# Antibody Fv variants against an acyl carrier protein

The target is an acyl carrier protein from Bacillota, a small, acidic protein that holds growing fatty acid chains. The site spans helices and neighboring loops, where aspartates and glutamates surround exposed hydrophobic side chains.

Target sequence: MTTFERVKNIIVDSLSCDADQVTLEANLKEDLDADSLEAVELIMAIEDEFGIEIPDEVSTTISTVQQIVDYIDQNA

Starting Fv: VH: EVQLQQSGAELVKPGASVKLSCKASGYTFTSYVMHWVKQRPGRGLEWIGRIYPGNGETKYNLKFKSKATLTVDKPSSTAYMQLSSLTSEDSAVYYCARLGPILSLGMDYWGQGTTLTVSS VL: QAVVTQESALTTSPGETVTLTCRSSTGAVKTSNYANWVQEKPRHLFTGLIGGRGIRVPGVPARFSGSLIGNKAALTITGAQTEDEAIYFCALRYRSPYVFGGGTKLTVL

A model of the two together, with the target as the first chain:
């Protein structure tokens, strides 16, 4: 599976959203209705799946699915 | 030492509103999510909602969305829950519980509970 | 609406290993359900034991562990003590809300 497909599965599980809503351009807060706690919990699930660490200063700048995928592709 | 001190027992009439308080001490209030939970005898625990004092974000159980309103007062490190249009179904013990310092730790510290009795 | 189911009561003895379970009506319990375990002792004394992803709350004895077993969340007490007699609740997160199970009364004889 692609990085995007793996990230999408995690997002669908964590936020209980429709898979069709999860596009690369999707904004976690605005499009997927995540609050601040939900966003942090999603980042933790991403770290666990990919075996990486996402520093707090990076995670606070992440707002879109594309940004998650890009970070993973550059650091995993 | 982390402590959550809740307000005292309330006896109120149906149709009234009440505001329950939860004063936090021993930690940075604005850095931790606060949950609210209802306990009725024989009915277990029900999650009412949560508030993040740092930015005021709330989430509610749909069952309680028109019943409960969660707020905070940052200067006093106090969380509040207002319950409106009270009925006998609202008679319960209500708890505040903090989300722990690692966000996945769950509800690590609990208040002592506030007993609410709604009686005519 | 999701329903979370726990054993109503379990009995164990000091030194024994006991496992309490937590089942979701919506299917297998996942890491994204952030299963929480809390202990209730007399006079409404609630304390957190295990947070999401099986993380033990600091200060909780190492004999308490959380995991996913099969389709359920599980709380395992390895070497039960008499002071572990209590009611144990699990809570599963379904985005928002958390849904509590009915609680398991653990007796240690």
């Amino acid at each position: 599976m692609t990085t995007f497909e793996r990230v999408k599965n995690i997002i669908v599980d964590s936020l209980s959203c429709d898979a069709d809503q999860v596009t690369l351009e999707a904004n976690l807060k605005e499009d997927l209705d995540a609050d601040s706690l939900e966003a942090v919990e999603l980042i933790m699930a991403i770290e666990d799946e990919f075996g990486i660490e996402i520093p707090d200063e990076v995670s606070t700048t992440i707002s879109t699915v594309q940004q998650i995928v890009d970070y993973i592709d550059q650091n995993a | 030492e982390v402590q959550l001190q809740q307000s005292g027992a309330e006896l109120v009439k149906p149709g009234a509103s009440v505001k329950l308080s939860c004063k936090a001490s021993g930690y940075t209030f604005t850095s931790y999510v606060m949950h609210w939970v209802k306990q009725r005898p024989g009915r277990g625990l029900e999650w009412i909602g949560r508030i993040y004092p740092g930015n005021g974000e709330t989430k509610y159980n749909l069952k309680f969305k028109s019943k409960a309103t969660l707020t905070v007062d940052k200067p006093s490190s106090t969380a509040y829950m207002q319950l409106s249009s009270l009925t006998s179904e609202d008679s319960a013990v209500y708890y505040c519980a903090r989300l722990g310092p690692i966000l996945s730790l769950g509800m690590d510290y609990w208040g002592q509970g506030t007993t609410l009795t709604v009686s005519s | 609406q999701a329903v979370v189911t726990q054993e109503s009561a379990l009995t164990t003895s000091p030194g024994e290993t006991v496992t309490l379970t937590c089942r979701s009506s919506t299917g297998a319990v996942k890491t994204s359900n952030y299963a929480n375990w809390v202990q209730e002792k007399p006079r409404h004394l609630f304390t957190g034991l295990i947070g999401g992803r099986g993380i033990r709350v600091p200060g909780v004895p190492a004999r308490f562990s959380g995991s996913l077993i099969g389709n359920k969340a599980a709380l395992t007490i390895t070497g039960a003590q008499t002071e572990d007699e209590a009611i144990y609740f699990c809570a599963l997160r379904y985005r928002s809300p958390y849904v509590f199970g009915g609680g398991t009364k653990l007796t240690v004889l």

Numbering is sequential along each chain, and binder residues are marked VH or VL. All structures and binding outcomes here are computed rather than measured. Each variant is compared with the baseline, the best design so far.

## 1. VL S32Y

VL Ser32, in CDR-L1, rests against target Asp13 and hydrogen-bonds to its backbone. Swapping in S32Y is predicted to make a much stronger binder, and this becomes the baseline.

The tyrosine hydrogen-bonds to Asp13 and packs on target Ile10, Asp13 and Ala45, probably covering surface that serine cannot reach. Elsewhere, VH Ile102 and Leu105 gain packing on target Val40 and Met44, respectively.

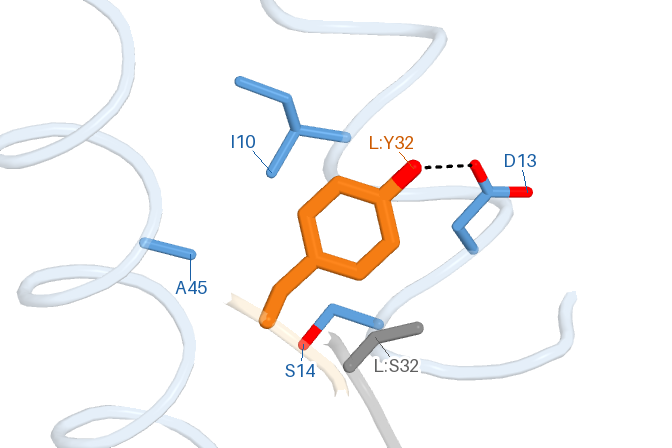
VL S32Y near Ile10, Asp13, Ser14 and Ala45, with the old side chain gray, the new one orange and target residues blue. Here and below, any dashes link polar atoms that lie close in one sampled model; the discussion ignores those that don't recur across predictions.

## 2. VH P101Y

VH Pro101, in CDR-H3, has no consistent contact with the target. With P101Y, the modelled grip is worse, and proline stays.

Tyrosine finds no steady partner either, so contacts do not explain the loss. Proline may help shape the loop.

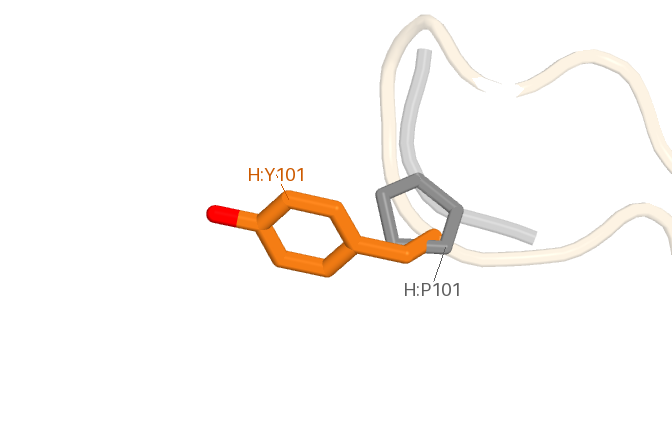
VH P101Y, with no target residue close enough to draw.

## 3. VH L105S

VH Leu105, also in CDR-H3, lies against target Met44. Relative to the baseline, L105S sharply lowers predicted affinity and is dropped.

The complex cannot be placed reliably. A small, polar serine presumably fails to supply the hydrophobic cover that suits methionine.

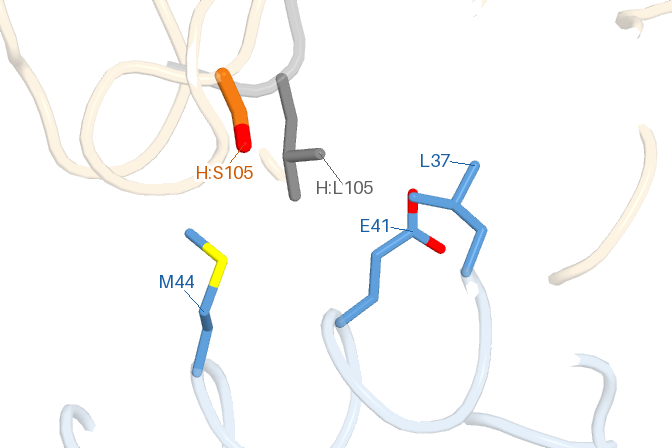
VH L105S near target Leu37, Glu41 and Met44.

## 4. VL Y98F

VL Tyr98, in CDR-L3, only grazes target Glu41. When Y98F is introduced, computed binding worsens greatly, so tyrosine remains.

No dependable pose emerges. So slight a contact hardly explains this, though the missing hydroxyl might support the surrounding loops.

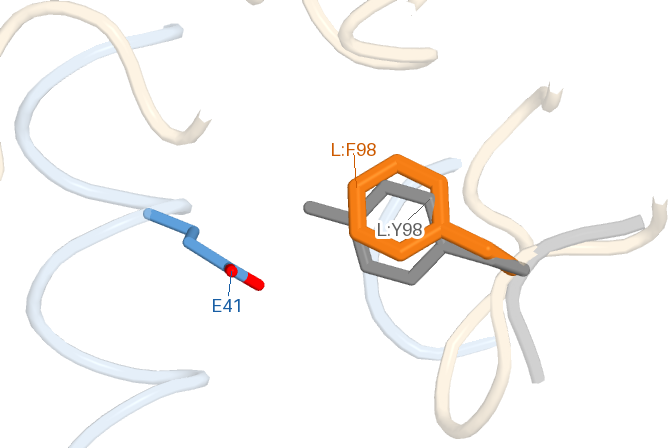
VL Y98F beside target Glu41.

## 5. VH N55L

VH Asn55, in CDR-H2, hydrogen-bonds to target Ser36. Swapping in N55L is expected to leave an about equally good binder, and the baseline stands.

Leucine merely brushes Ser36. The hydrogen bond seems dispensable, perhaps because VH Glu57 also engages that serine.

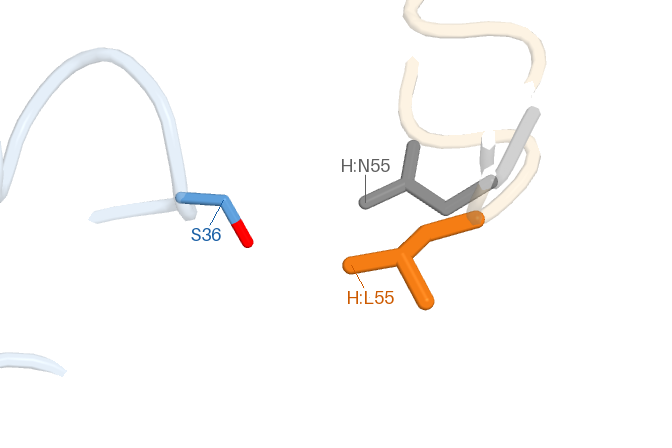
VH N55L beside target Ser36.

## 6. VL R93K

VL Arg93, in CDR-L3, hydrogen-bonds to the side chain and backbone of target Ser14, and both packs and forms a salt bridge with Glu41. With R93K, the predicted grip weakens, and the change is set aside.

Lysine keeps the Glu41 contacts but loses Ser14, while VL Tyr34 comes off target Met44. Those losses may be the cost here; keeping the charge is apparently not enough.

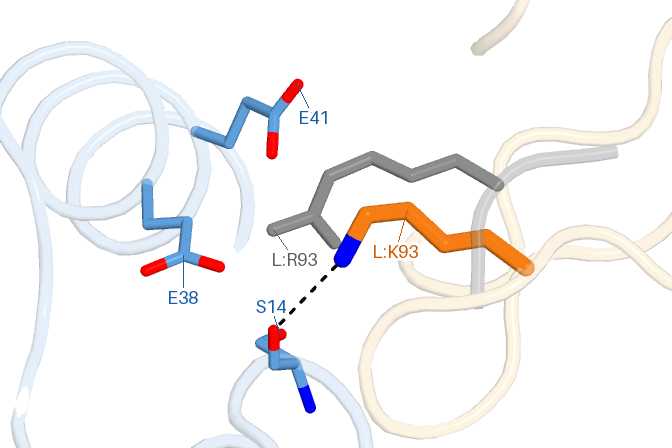
VL R93K near target Ser14, Glu38 and Glu41.

## 7. VL P97A

VL Pro97, in CDR-L3, makes no steady target contact. Against the baseline, P97A greatly raises predicted affinity and is carried forward.

Alanine has no regular partner either, but the interface shifts. VH Lys59 gains a salt bridge to target Asp33, and VL Asn33 replaces VL Tyr32 in hydrogen-bonding to target Asp13. VL Arg95 loses its bond to the target's Leu15 backbone. Removing the proline ring may let the loop settle more favorably.

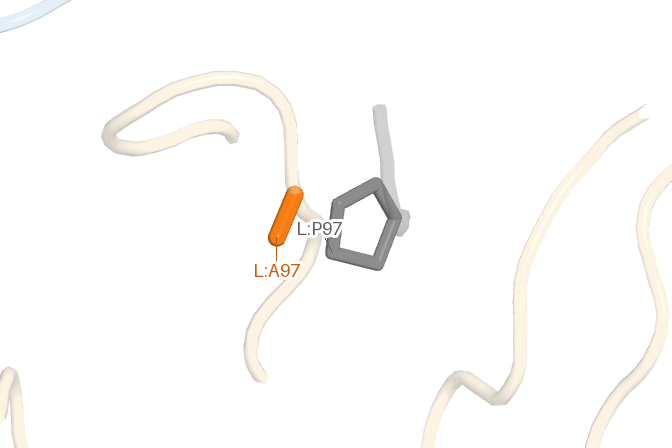
VL P97A, with no target residue near enough to show.

## 8. VH L105F/VL S96T

VH Leu105 now packs on target Glu41 and Met44. VL Ser96, in CDR-L3, hydrogen-bonds to target Glu38 and the backbone of Ser14 and Ser16. When L105F/S96T is introduced, modelled binding falls steeply, and neither change is kept.

The pose is uncertain. Both replacements add bulk and could crowd the interface, but their effects cannot be separated.

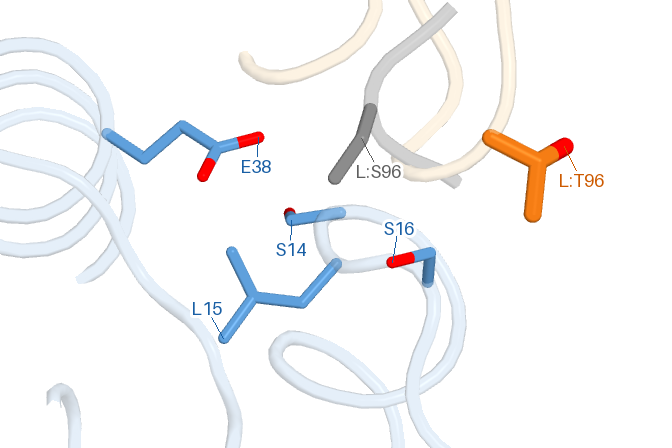
VL S96T laid onto the earlier design's pose, near target Ser14, Leu15, Ser16 and Glu38.

## 9. VL R93L/Y94N

VL Arg93 now forms salt bridges with target Glu38 and Glu41 and bonds to the Ser14 backbone, while VL Tyr94 leans on target Asp13. Swapping in R93L/Y94N gives a stronger predicted binder, the new baseline.

The leucine only skims Asp13 and Glu41, and the asparagine hydrogen-bonds to the Asp13 backbone. VL Arg95 gains a backbone-to-backbone bond with Ser14, and VL Tyr32 reaches target Glu49. A better loop fit may outweigh the lost salt bridges, though neither change can be credited alone.

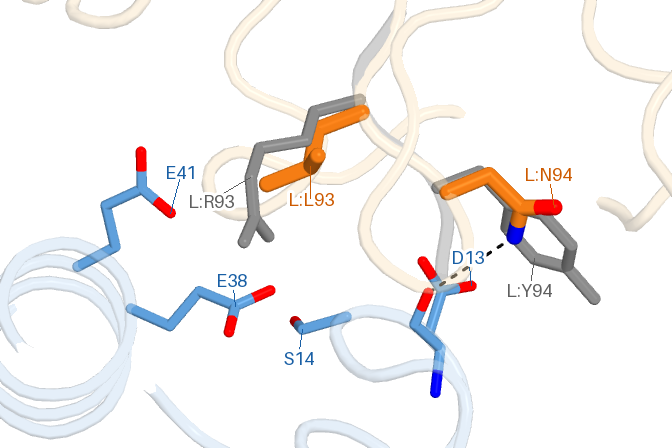
VL R93L/Y94N near target Asp13, Ser14, Glu38 and Glu41.

## 10. VH R50Y

VH Arg50, in CDR-H2, forms salt bridges with target Asp35 and Glu38 and packs on Leu37. With R50Y, the computed grip is far worse, so arginine stays.

No convincing pose is found. Tyrosine could offer packing, but probably cannot replace a positive charge between these carboxylates.

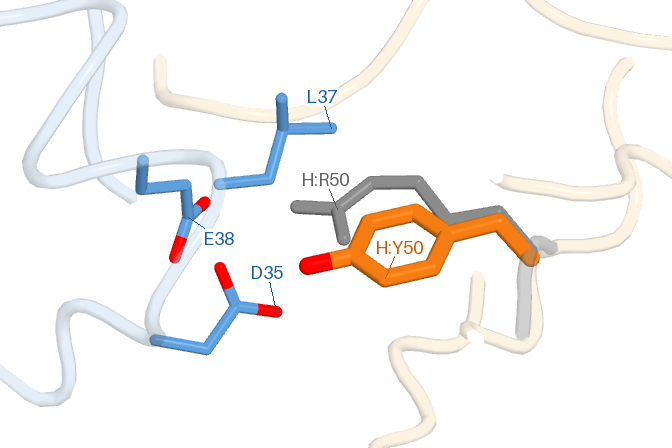
VH R50Y laid onto the earlier design's pose, near target Asp35, Leu37 and Glu38.

## 11. VL R95I

VL Arg95, in CDR-L3, hydrogen-bonds to the target backbone at Val12, Ser16 and Cys17 and packs on Ser16. Its own backbone pairs with Asp13 and Ser14. Compared with the baseline, R95I lowers predicted affinity substantially and is discarded.

Isoleucine retains only the Ser16 packing, and VH Lys59 loses target Asp33 and Asp35. The likely problem is that a hydrocarbon side chain cannot donate hydrogen bonds to the exposed backbone carbonyls.

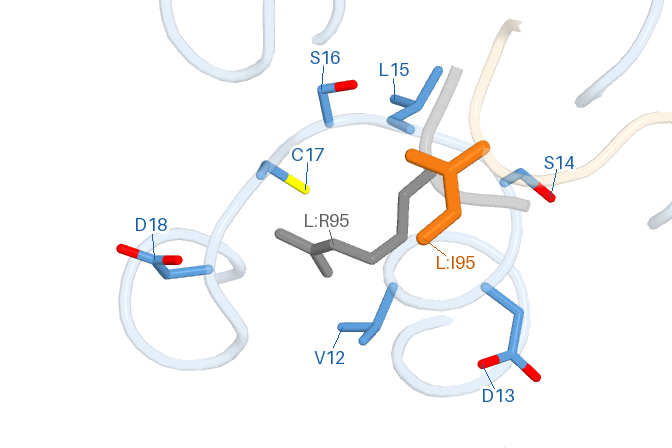
VL R95I beside the target stretch from Val12 to Asp18.

## 12. VH N55S/K59Y

VH Asn55 bonds to target Ser36. VH Lys59, also in CDR-H2, forms salt bridges with target Asp33 and Glu38, bonds to the Asp33 backbone and packs on Asp35 and Glu38. Under N55S/K59Y, expected binding deteriorates severely, and the baseline is retained.

The model yields no trustworthy pose. Since VH position 55 tolerates leucine, losing the lysine's charge is the likelier cause, although neither change is tested alone.

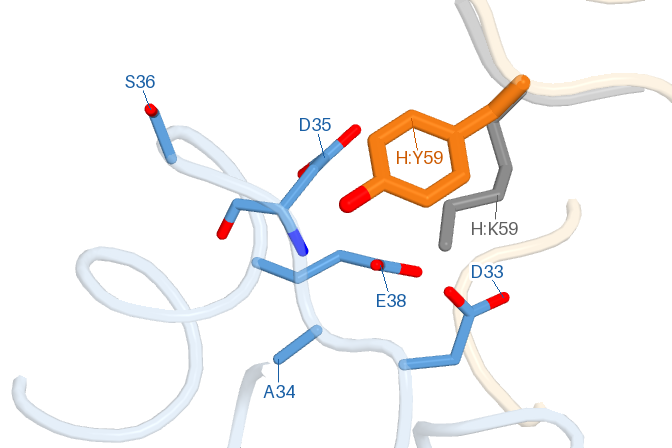
VH K59Y laid onto the earlier design's pose, near target Asp33, Ala34, Asp35, Ser36 and Glu38.

## 13. VL N94H

VL Asn94 hydrogen-bonds to the backbone of target Asp13. Swapping in N94H leaves predicted binding about the same, and asparagine remains.

Histidine lightly touches target Asp13 and Ser14. VL Arg95 loses its backbone pairing with Ser14, while VL Thr31 gains packing on target Asp48. The asparagine's hydrogen bond appears not to be essential.

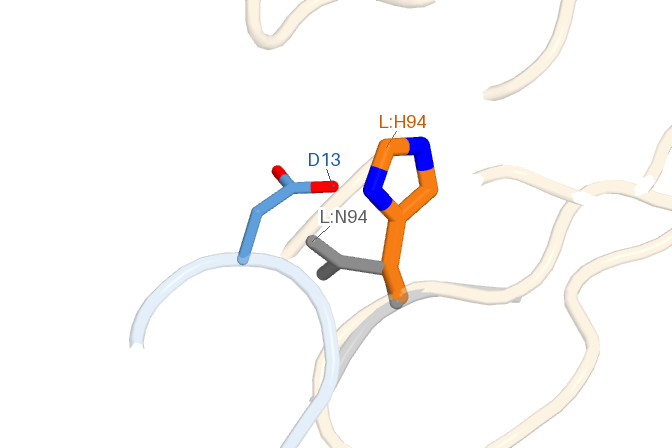
VL N94H beside target Asp13.

## 14. VL Y32N

VL Tyr32 packs across target Ile10, Asp13, Ala45 and Glu49. With Y32N, the modelled grip is much poorer, and tyrosine is kept.

Asparagine hydrogen-bonds to target Ser14 but gives up that packing. VL Lys30 gains a salt bridge to Asp13, while VL Asn33 and Asn94 lose their bonds to it. Like the original serine, asparagine seems too small for this surface.

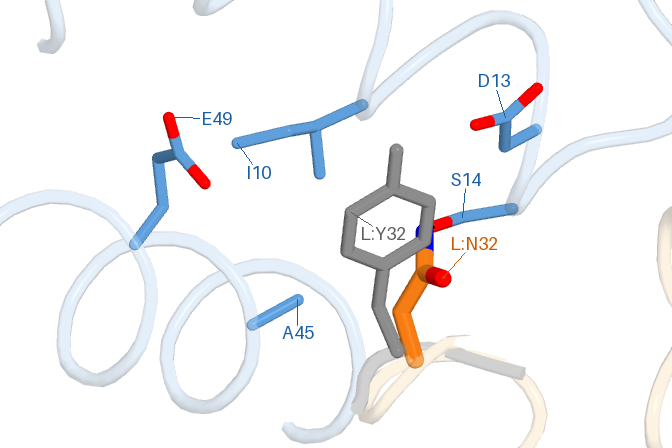
VL Y32N near target Ile10, Asp13, Ser14, Ala45 and Glu49.

## 15. VL Y32W/R95L

VL Tyr32 covers the target patch around Ile10 and Ala45, and VL Arg95 binds the backbone between Val12 and Cys17. Against the baseline, Y32W/R95L lowers predicted affinity drastically and is not adopted.

There is no reliable pose. Leucine, like isoleucine, lacks arginine's side-chain donors, which could explain the loss without tryptophan being at fault.

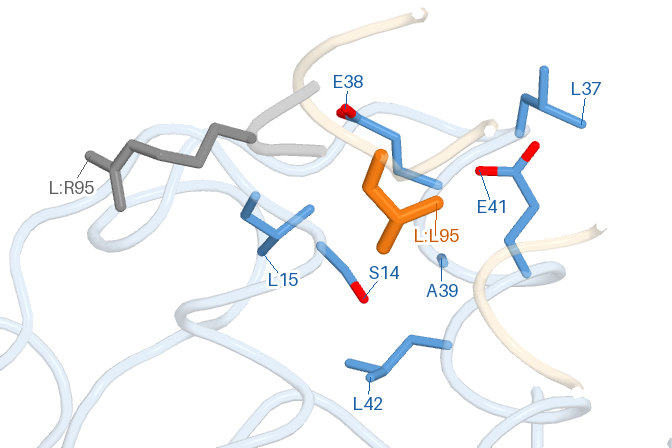
VL R95L laid onto the earlier design's pose, near target Ser14, Leu15, Leu37, Glu38, Ala39, Glu41 and Leu42.

## What the target wants

The best design is variant 9, carrying VL S32Y/R93L/Y94N/P97A with VH unchanged. It is predicted to bind far better than the start, with a confidently modelled interface.

Final Fv: VH: EVQLQQSGAELVKPGASVKLSCKASGYTFTSYVMHWVKQRPGRGLEWIGRIYPGNGETKYNLKFKSKATLTVDKPSSTAYMQLSSLTSEDSAVYYCARLGPILSLGMDYWGQGTTLTVSS VL: QAVVTQESALTTSPGETVTLTCRSSTGAVKTYNYANWVQEKPRHLFTGLIGGRGIRVPGVPARFSGSLIGNKAALTITGAQTEDEAIYFCALLNRSAYVFGGGTKLTVL

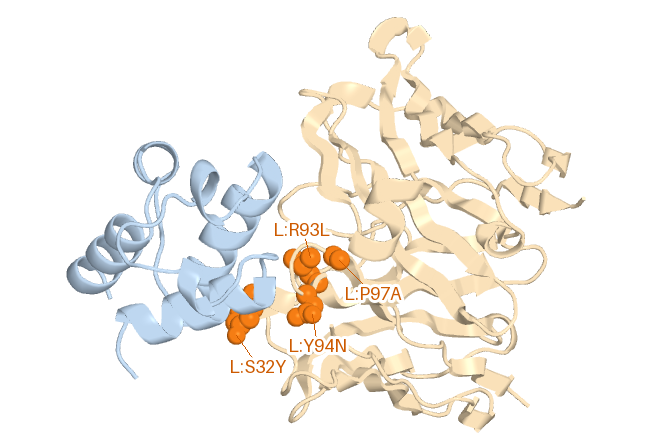
The final complex, with the target pale blue, the binder pale orange and side chains that differ from the start as orange spheres.

The predictions favor positive charge in specific places: VH Arg50, and probably VH Lys59, facing the acidic cluster of target Asp33, Asp35 and Glu38, and VL Arg95 bonding to the backbone from Val12 to Cys17. They also favor tyrosine at VL 32 over target Ile10 and Ala45, and leucine at VH 105 against Met44.

Residues with little direct contact matter too, with alanine preferred at VL 97, tyrosine at VL 98 and proline at VH 101. VH 55 and VL 94 allow some latitude, and VL 93 can shed its charge, at least as leucine alongside VL Asn94. The changes to avoid are small polar residues at the packing positions and uncharged replacements for the basic anchors.